# Nanobody substitutions against an HflX C-terminal domain-containing protein

A tyrosine on a helix is the only aromatic residue of this binding site, which continues across leucines and valines to a loop carrying a proline and two acidic residues. The target is an HflX C-terminal domain-containing protein from Clupeocephala, possibly a single domain of it. All structures and binding changes here are computed, not measured.

Target sequence: SYEPSEPNSLPISALRGQGLEELKTVVEEAIVRSTGKQVLTLPVDLSSSQLSWLYKEATVQEVDVNPDEGSAVVKVIISAAAYGRYRKMFQLS

Starting nanobody: QVQLQESGGGLVQAGGSLRLSCAASGNIFISDLDGWYRQAPGKEREFVAAITENGKELYADSVKGRFTISRDNAKNTVYLQMNSLKPEDTAVYYCASGNFRYWGQGTQVTVSS

The predicted pose of the binder on its target:
Amino acid sequence: SYEPSEPNSLPISALRGQGLEELKTVVEEAIVRSTGKQVLTLPVDLSSSQLSWLYKEATVQEVDVNPDEGSAVVKVIISAAAYGRYRKMFQLS
Amino acid sequence: QVQLQESGGGLVQAGGSLRLSCAASGNIFISDLDGWYRQAPGKEREFVAAITENGKELYADSVKGRFTISRDNAKNTVYLQMNSLKPEDTAVYYCASGNFRYWGQGTQVTVSS
């Protein structure tokens, strides 16, 4: 007699103070399943154009700055094509 | 809604100084990675300076020793002090905030010979 909850569905009232990170994860997984884009975690040099490029050509989810090294680790949702262009643009191997 | 407002741009002679300000409002807070980019006519936008949440300052090589970034959390404002300006510094300067998620509309800096 009990209906199972949808995997990607959470009550709005539960999200306001407690479940925001869980909602974020569920939305990201749904995007991957529905679009074929990938979620990548990429190192960037903050004094380069890498981060600016990613904001323009992909969907930046998180930026975790390493203040001691002038670098960041960036979580992005990006197509294979855009990631290929990124690697060529910045000569990554 | 993004609400970053740059100010302090203008025309200055080479060797002069300007101080740019970027005030944030609404739900944007100057407290994470915040900084400045610039774009000269016919060129791509380039990194100028940034300040991290711990206060570490990052600079492009072309501006090291001449520009200083700072932040006033009480005023929700980030600053760029630009000294010893050169004609090559002529550009539109953009503030970026919230780990560079949010951007202002830019302020023109013109350095004459």

Numbering is sequential along each chain, not by an antibody scheme. Initially, the binder's CDR3 meets target Leu51, Tyr55 and Val63, while CDR2 covers target Leu46, Pro67, Asp68 and Gly70. CDR1 touches target Leu46 and Val65, and the framework reaches target Leu46, Ser47 and Ser52.

## Glu53→Lys and Asn99→Glu

The mutant combining Glu53→Lys in CDR2 with Asn99→Glu in CDR3 is a better predicted binder and becomes the current lead. Lys53 rests against target Pro67, whereas Glu53 has no stable contact, and its positive charge may suit the acidic loop. Glu99 keeps the backbone hydrogen bond to target Tyr55 and the packing against Val63, but loses a hydrogen bond to the Val63 backbone. Neither substitution can be credited alone.

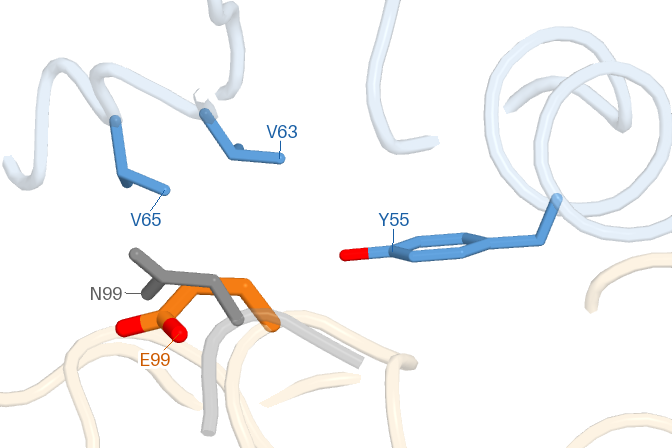
Asn99→Glu beside target Tyr55, Val63 and Val65, with the old side chain gray, the new one orange and target residues blue. Each close-up shows one of several predicted models, with close polar atoms joined by dashes; the description keeps to bonds found in a majority of the models.

## Thr52→Ser

Thr52→Ser in CDR2 is expected to hurt greatly. In the current lead, Thr52 packs against target Pro67 and hydrogen-bonds to its backbone, while the mutant has no reliable pose. Serine keeps the hydroxyl, so threonine's methyl group may supply packing or orient that bond.

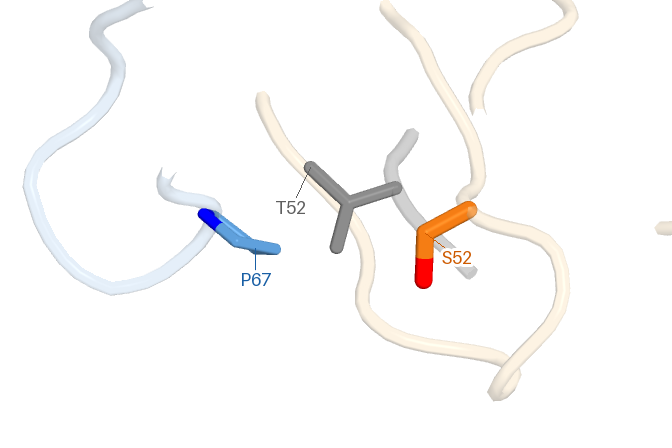
Thr52→Ser beside target Pro67.

## Thr52→Ser and Glu57→Thr

Pairing Thr52→Ser with Glu57→Thr, also in CDR2, gives a far poorer predicted binder that cannot be placed reliably. Glu57 has no lasting target contact. Since Ser52 alone is already damaging, this mutant says little about position 57.

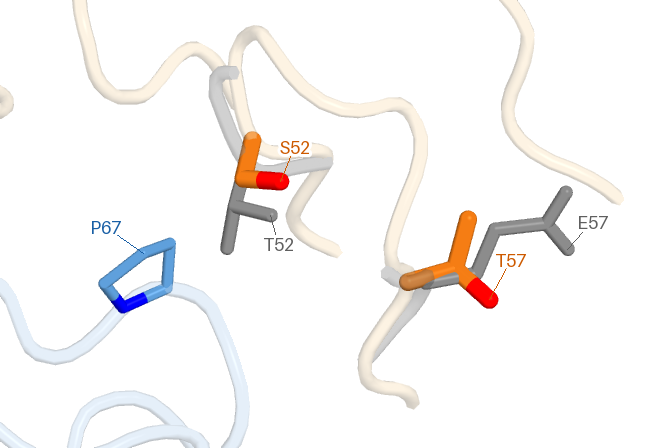
Thr52→Ser and Glu57→Thr overlaid on the current lead's pose, with target Pro67.

## Ile30→Ser and Glu99→Asp

Together, Ile30→Ser in CDR1 and Glu99→Asp in CDR3 are expected to hurt severely, and the pose becomes uncertain. Ile30 makes no regular contact, whereas Glu99 engages target Tyr55 and Val63. The shorter aspartate might reach Val63 less well, but either substitution could be responsible.

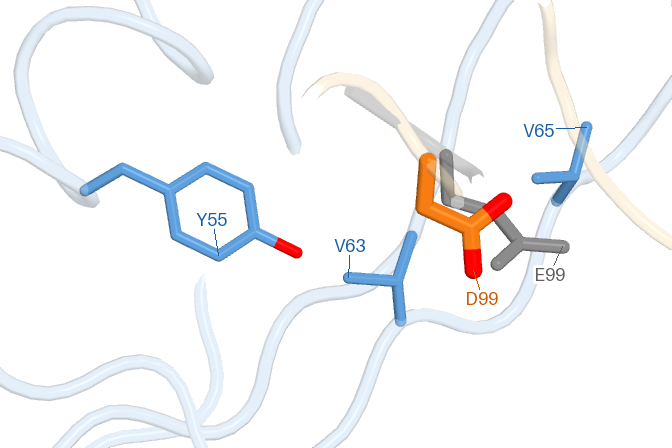
Glu99→Asp with target Tyr55, Val63 and Val65.

## Thr52→Tyr

The Thr52→Tyr mutant is a much poorer predicted binder. No dependable arrangement replaces threonine's contacts with target Pro67. With both a smaller and a larger hydroxyl-bearing residue disfavored, threonine's compact, branched shape appears to matter.

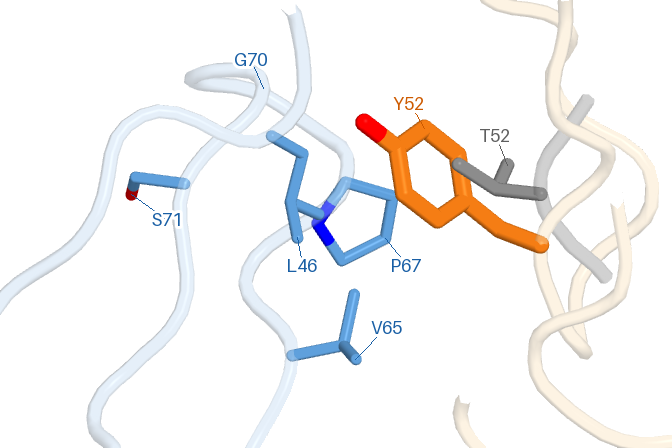
Thr52→Tyr among target Leu46, Val65, Pro67 and Gly70.

## Leu33→Trp

In CDR1, Leu33→Trp is expected to hurt substantially. Leu33 makes a nonpolar contact with target Leu46, and the mutant finds no convincing pose. Tryptophan is also hydrophobic, but its rigid rings may be too bulky here.

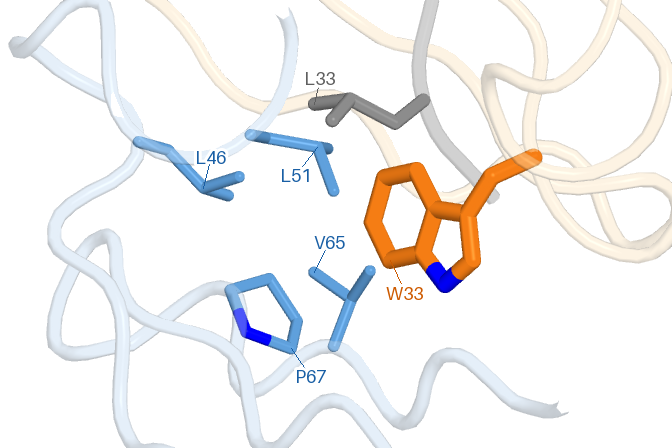
Leu33→Trp with target Leu46, Leu51, Val65 and Pro67.

## Asp32→Ile and Leu33→Tyr

The CDR1 pair Asp32→Ile and Leu33→Tyr yields a far poorer predicted binder. In the current lead, Asp32 lies against target Val65 and Leu33 against target Leu46; the mutant's contacts are unresolved. Another aromatic ring at 33 may fit badly, although Ile32 could contribute.

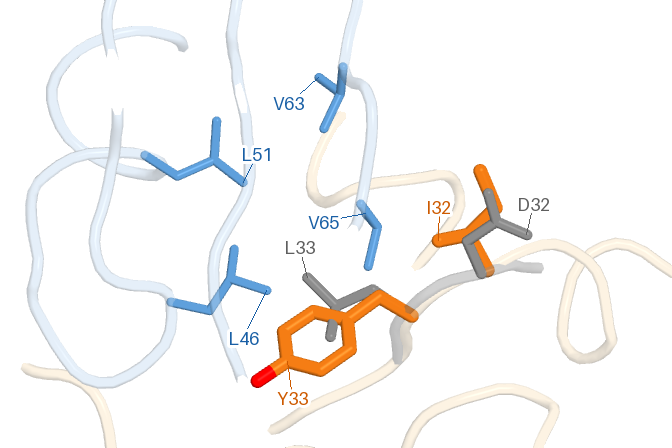
Asp32→Ile and Leu33→Tyr overlaid on the current lead's pose, with target Leu46, Leu51, Val63 and Val65.

## Arg101→Ile

Arg101→Ile in CDR3 is expected to hurt badly, leaving no trustworthy pose. Arg101 packs against target Tyr55. Arginine's long chain and flat, charged tip suit an aromatic ring, and the short, branched isoleucine probably cannot replace them.

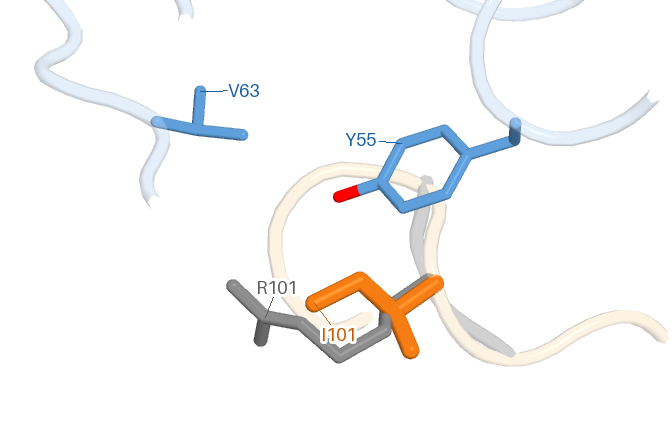
Arg101→Ile overlaid on the current lead's pose, with target Tyr55 and Val63.

## Leu33→Lys

With Leu33→Lys, the nanobody is a much poorer predicted binder of uncertain placement. Lysine brings a charge to the position that meets target Leu46, where shielding it from water would likely be costly.

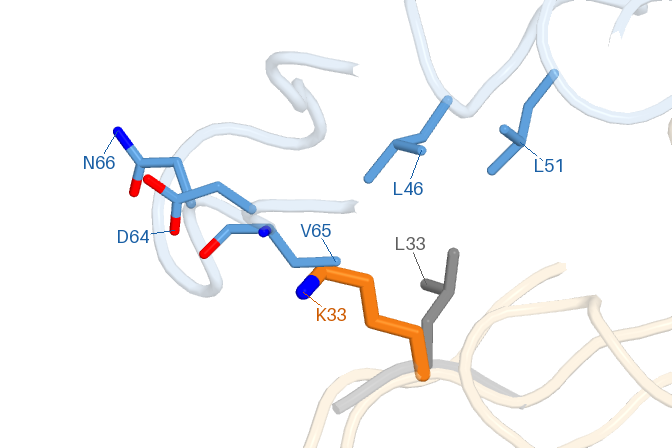
Leu33→Lys overlaid on the current lead's pose, with target Leu46, Leu51, Asp64 and Val65.

## Leu33→Met and Leu58→Tyr

Combining Leu33→Met with Leu58→Tyr in CDR2 is expected to hurt greatly. Both leucines touch target Leu46, and Leu58 also meets target Gly70. The mutant has no reliable pose, perhaps because packing around Leu46 is disturbed, but the two effects cannot be separated.

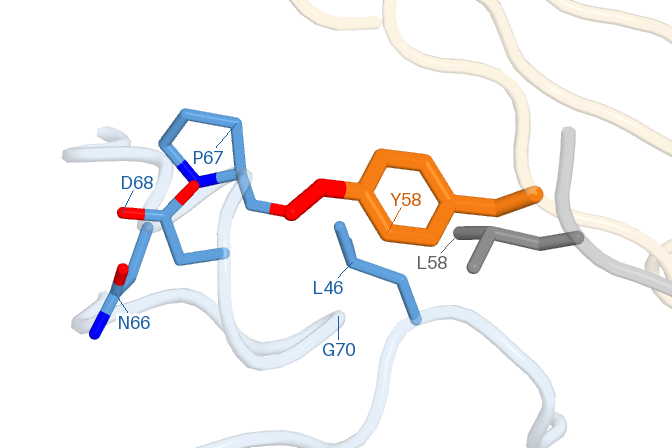
Leu58→Tyr with target Leu46, Pro67, Asp68 and Gly70.

## Leu58→Gly and Phe100→Leu

Leu58→Gly together with Phe100→Leu in CDR3 makes a far poorer predicted binder with no settled pose. Glycine removes the side chain covering target Leu46 and Gly70 and loosens the backbone. Leucine replaces a ring that lies against target Leu51 and Tyr55. This mutant alone cannot apportion the loss.

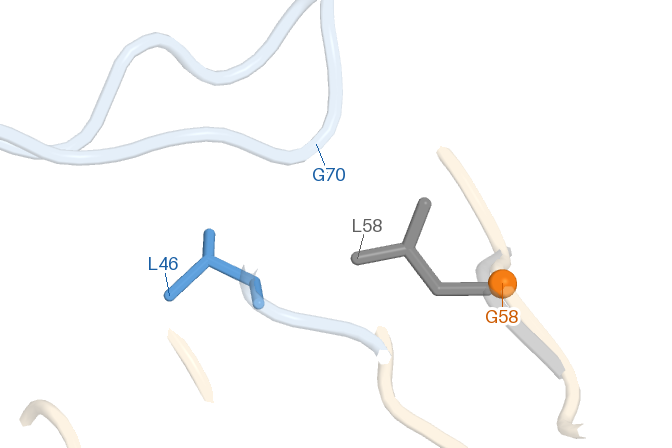
Leu58→Gly overlaid on the current lead's pose, with target Leu46 and Gly70.

## Asn54→Tyr

Asn54→Tyr in CDR2 is expected to hurt severely. Asn54 sits against target Pro67 and hydrogen-bonds to Asp68, whereas the mutant cannot be positioned with confidence. Tyrosine is probably too large to reproduce the small amide's geometry.

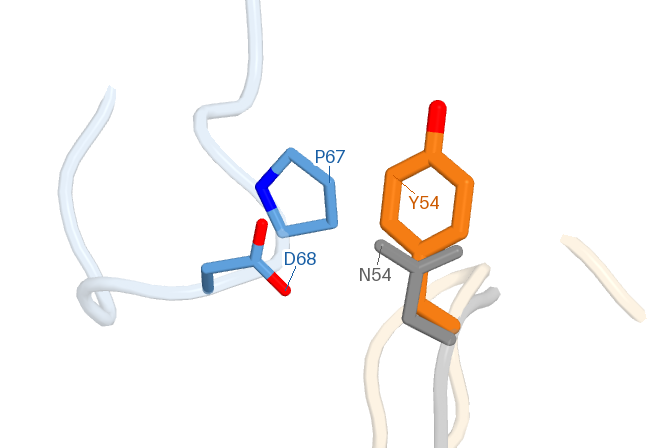
Asn54→Tyr overlaid on the current lead's pose, with target Pro67 and Asp68.

## Asn54→Glu

The Asn54→Glu mutant is a much poorer predicted binder, with an unresolved interface. Glutamate's charged side chain cannot donate a hydrogen bond to target Asp68 and may instead repel it.

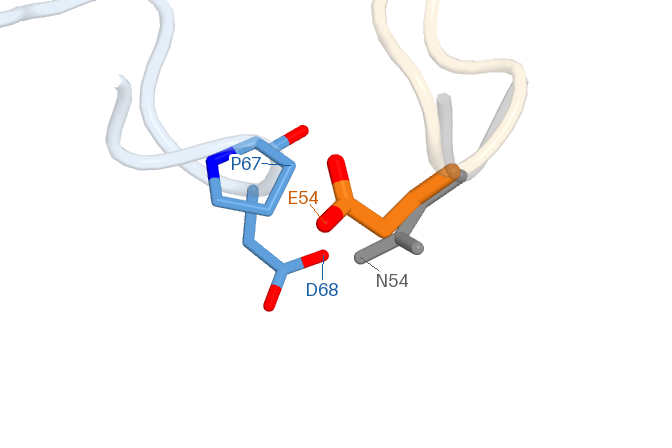
Asn54→Glu overlaid on the current lead's pose, with target Pro67 and Asp68.

## Phe100→Leu

Phe100→Leu alone is expected to help greatly, and it joins Lys53 and Glu99 in the current lead. Leu100 retains contact with target Leu51 and Tyr55 and adds Ser52, although binder Phe47 loses touch with target Leu46. Leucine may fit the helix surface more closely than a flat ring does. The result also implicates Leu58→Gly in the earlier double mutant's loss.

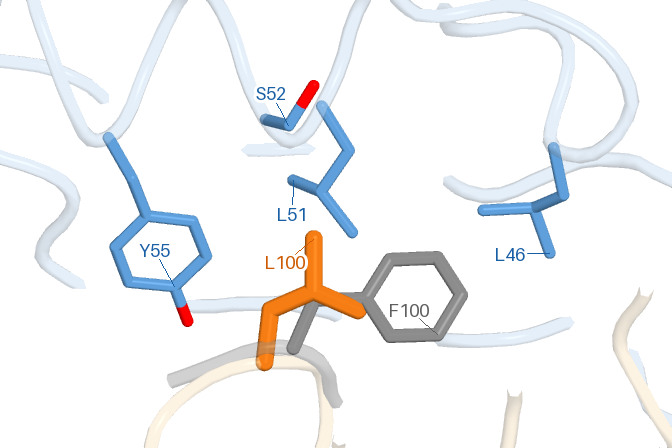
Phe100→Leu with target Leu46, Leu51, Ser52 and Tyr55.

## Glu57→Thr

Glu57→Thr alone gives a far poorer predicted binder with no dependable pose. Glu57 has no persistent partner on the target, so the contacts do not explain the loss.

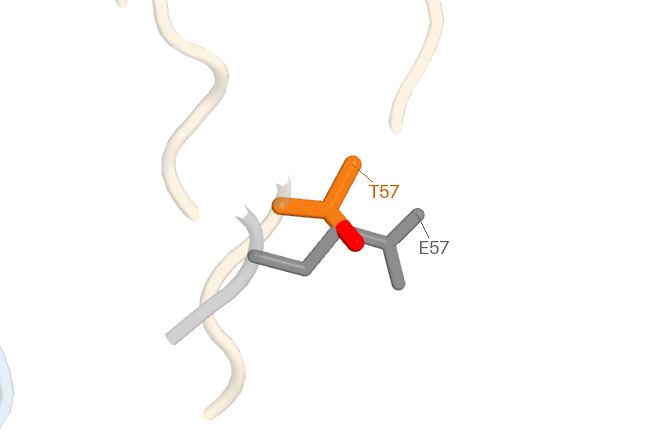
Glu57→Thr, with no target residue close enough to draw.

## Phe29→Ile

Phe29→Ile in CDR1 is expected to help and is carried forward. Neither residue contacts the target consistently, and elsewhere binder Lys56 stops packing against target Asp68. These contacts leave the gain unexplained; an indirect effect on CDR1 shape is possible.

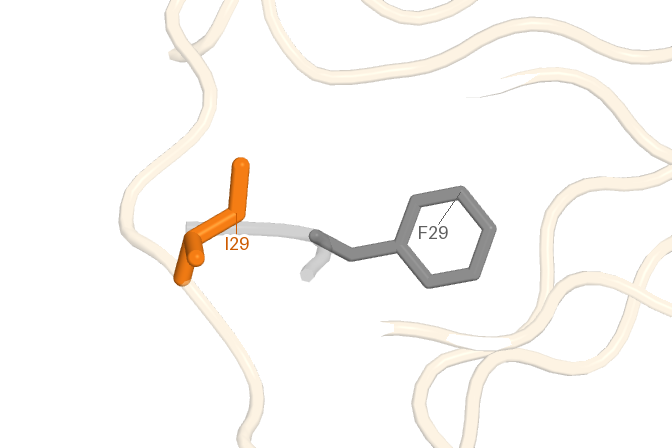
Phe29→Ile, with the previous binder overlaid on the new pose and no target residue close enough to draw.

## The resulting design

The best design overall carries Phe29→Ile, Glu53→Lys, Asn99→Glu and Phe100→Leu. It is a far better predicted binder than the starting nanobody, and its interface is modelled with confidence.

Final nanobody: QVQLQESGGGLVQAGGSLRLSCAASGNIIISDLDGWYRQAPGKEREFVAAITKNGKELYADSVKGRFTISRDNAKNTVYLQMNSLKPEDTAVYYCASGELRYWGQGTQVTVSS

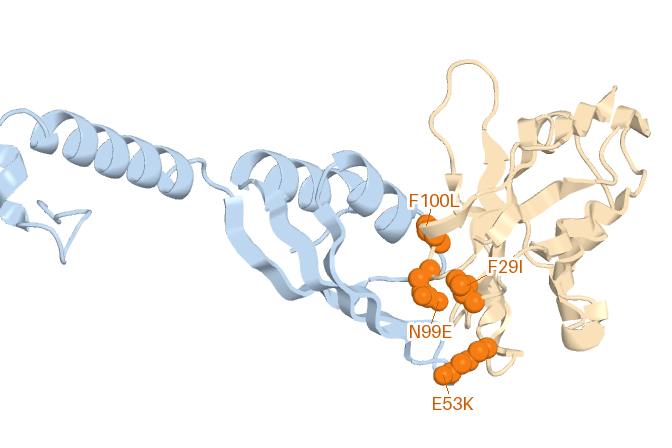
The final complex, with the target pale blue, the binder pale orange and the side chains that differ from the start as orange spheres.

## What this target wants from a binder

At the target's helix, the predictions favor leucine over phenylalanine at binder position 100, against Leu51, Ser52 and Tyr55, and arginine over isoleucine at 101, against Tyr55. Binder Glu99 links target Tyr55 and Val63, though its benefit is seen only together with Lys53.

At the target's Pro67 and Asp68, they favor compact polar binder residues, threonine at 52 and asparagine at 54, each combining packing with a hydrogen bond. Around target Leu46, they favor nonpolar leucines at binder positions 33 and 58.

The framework adds contacts that no mutant tests. Binder Tyr37 meets target Ser52, binder Phe47 lies along target Ser47 to Ser49, and binder Glu44 forms a salt bridge with target Lys56. Without stable contacts of their own, binder Ile29 and Glu57 are also preferred.

The predictions argue against bulky rings or lysine at 33, a smaller or much larger side chain at 52, bulk or negative charge at 54, and removing the side chain at 58. Overall, they favor medium-sized aliphatic residues on the target's nonpolar patches and small, neutral hydrogen-bonding residues at its acidic loop.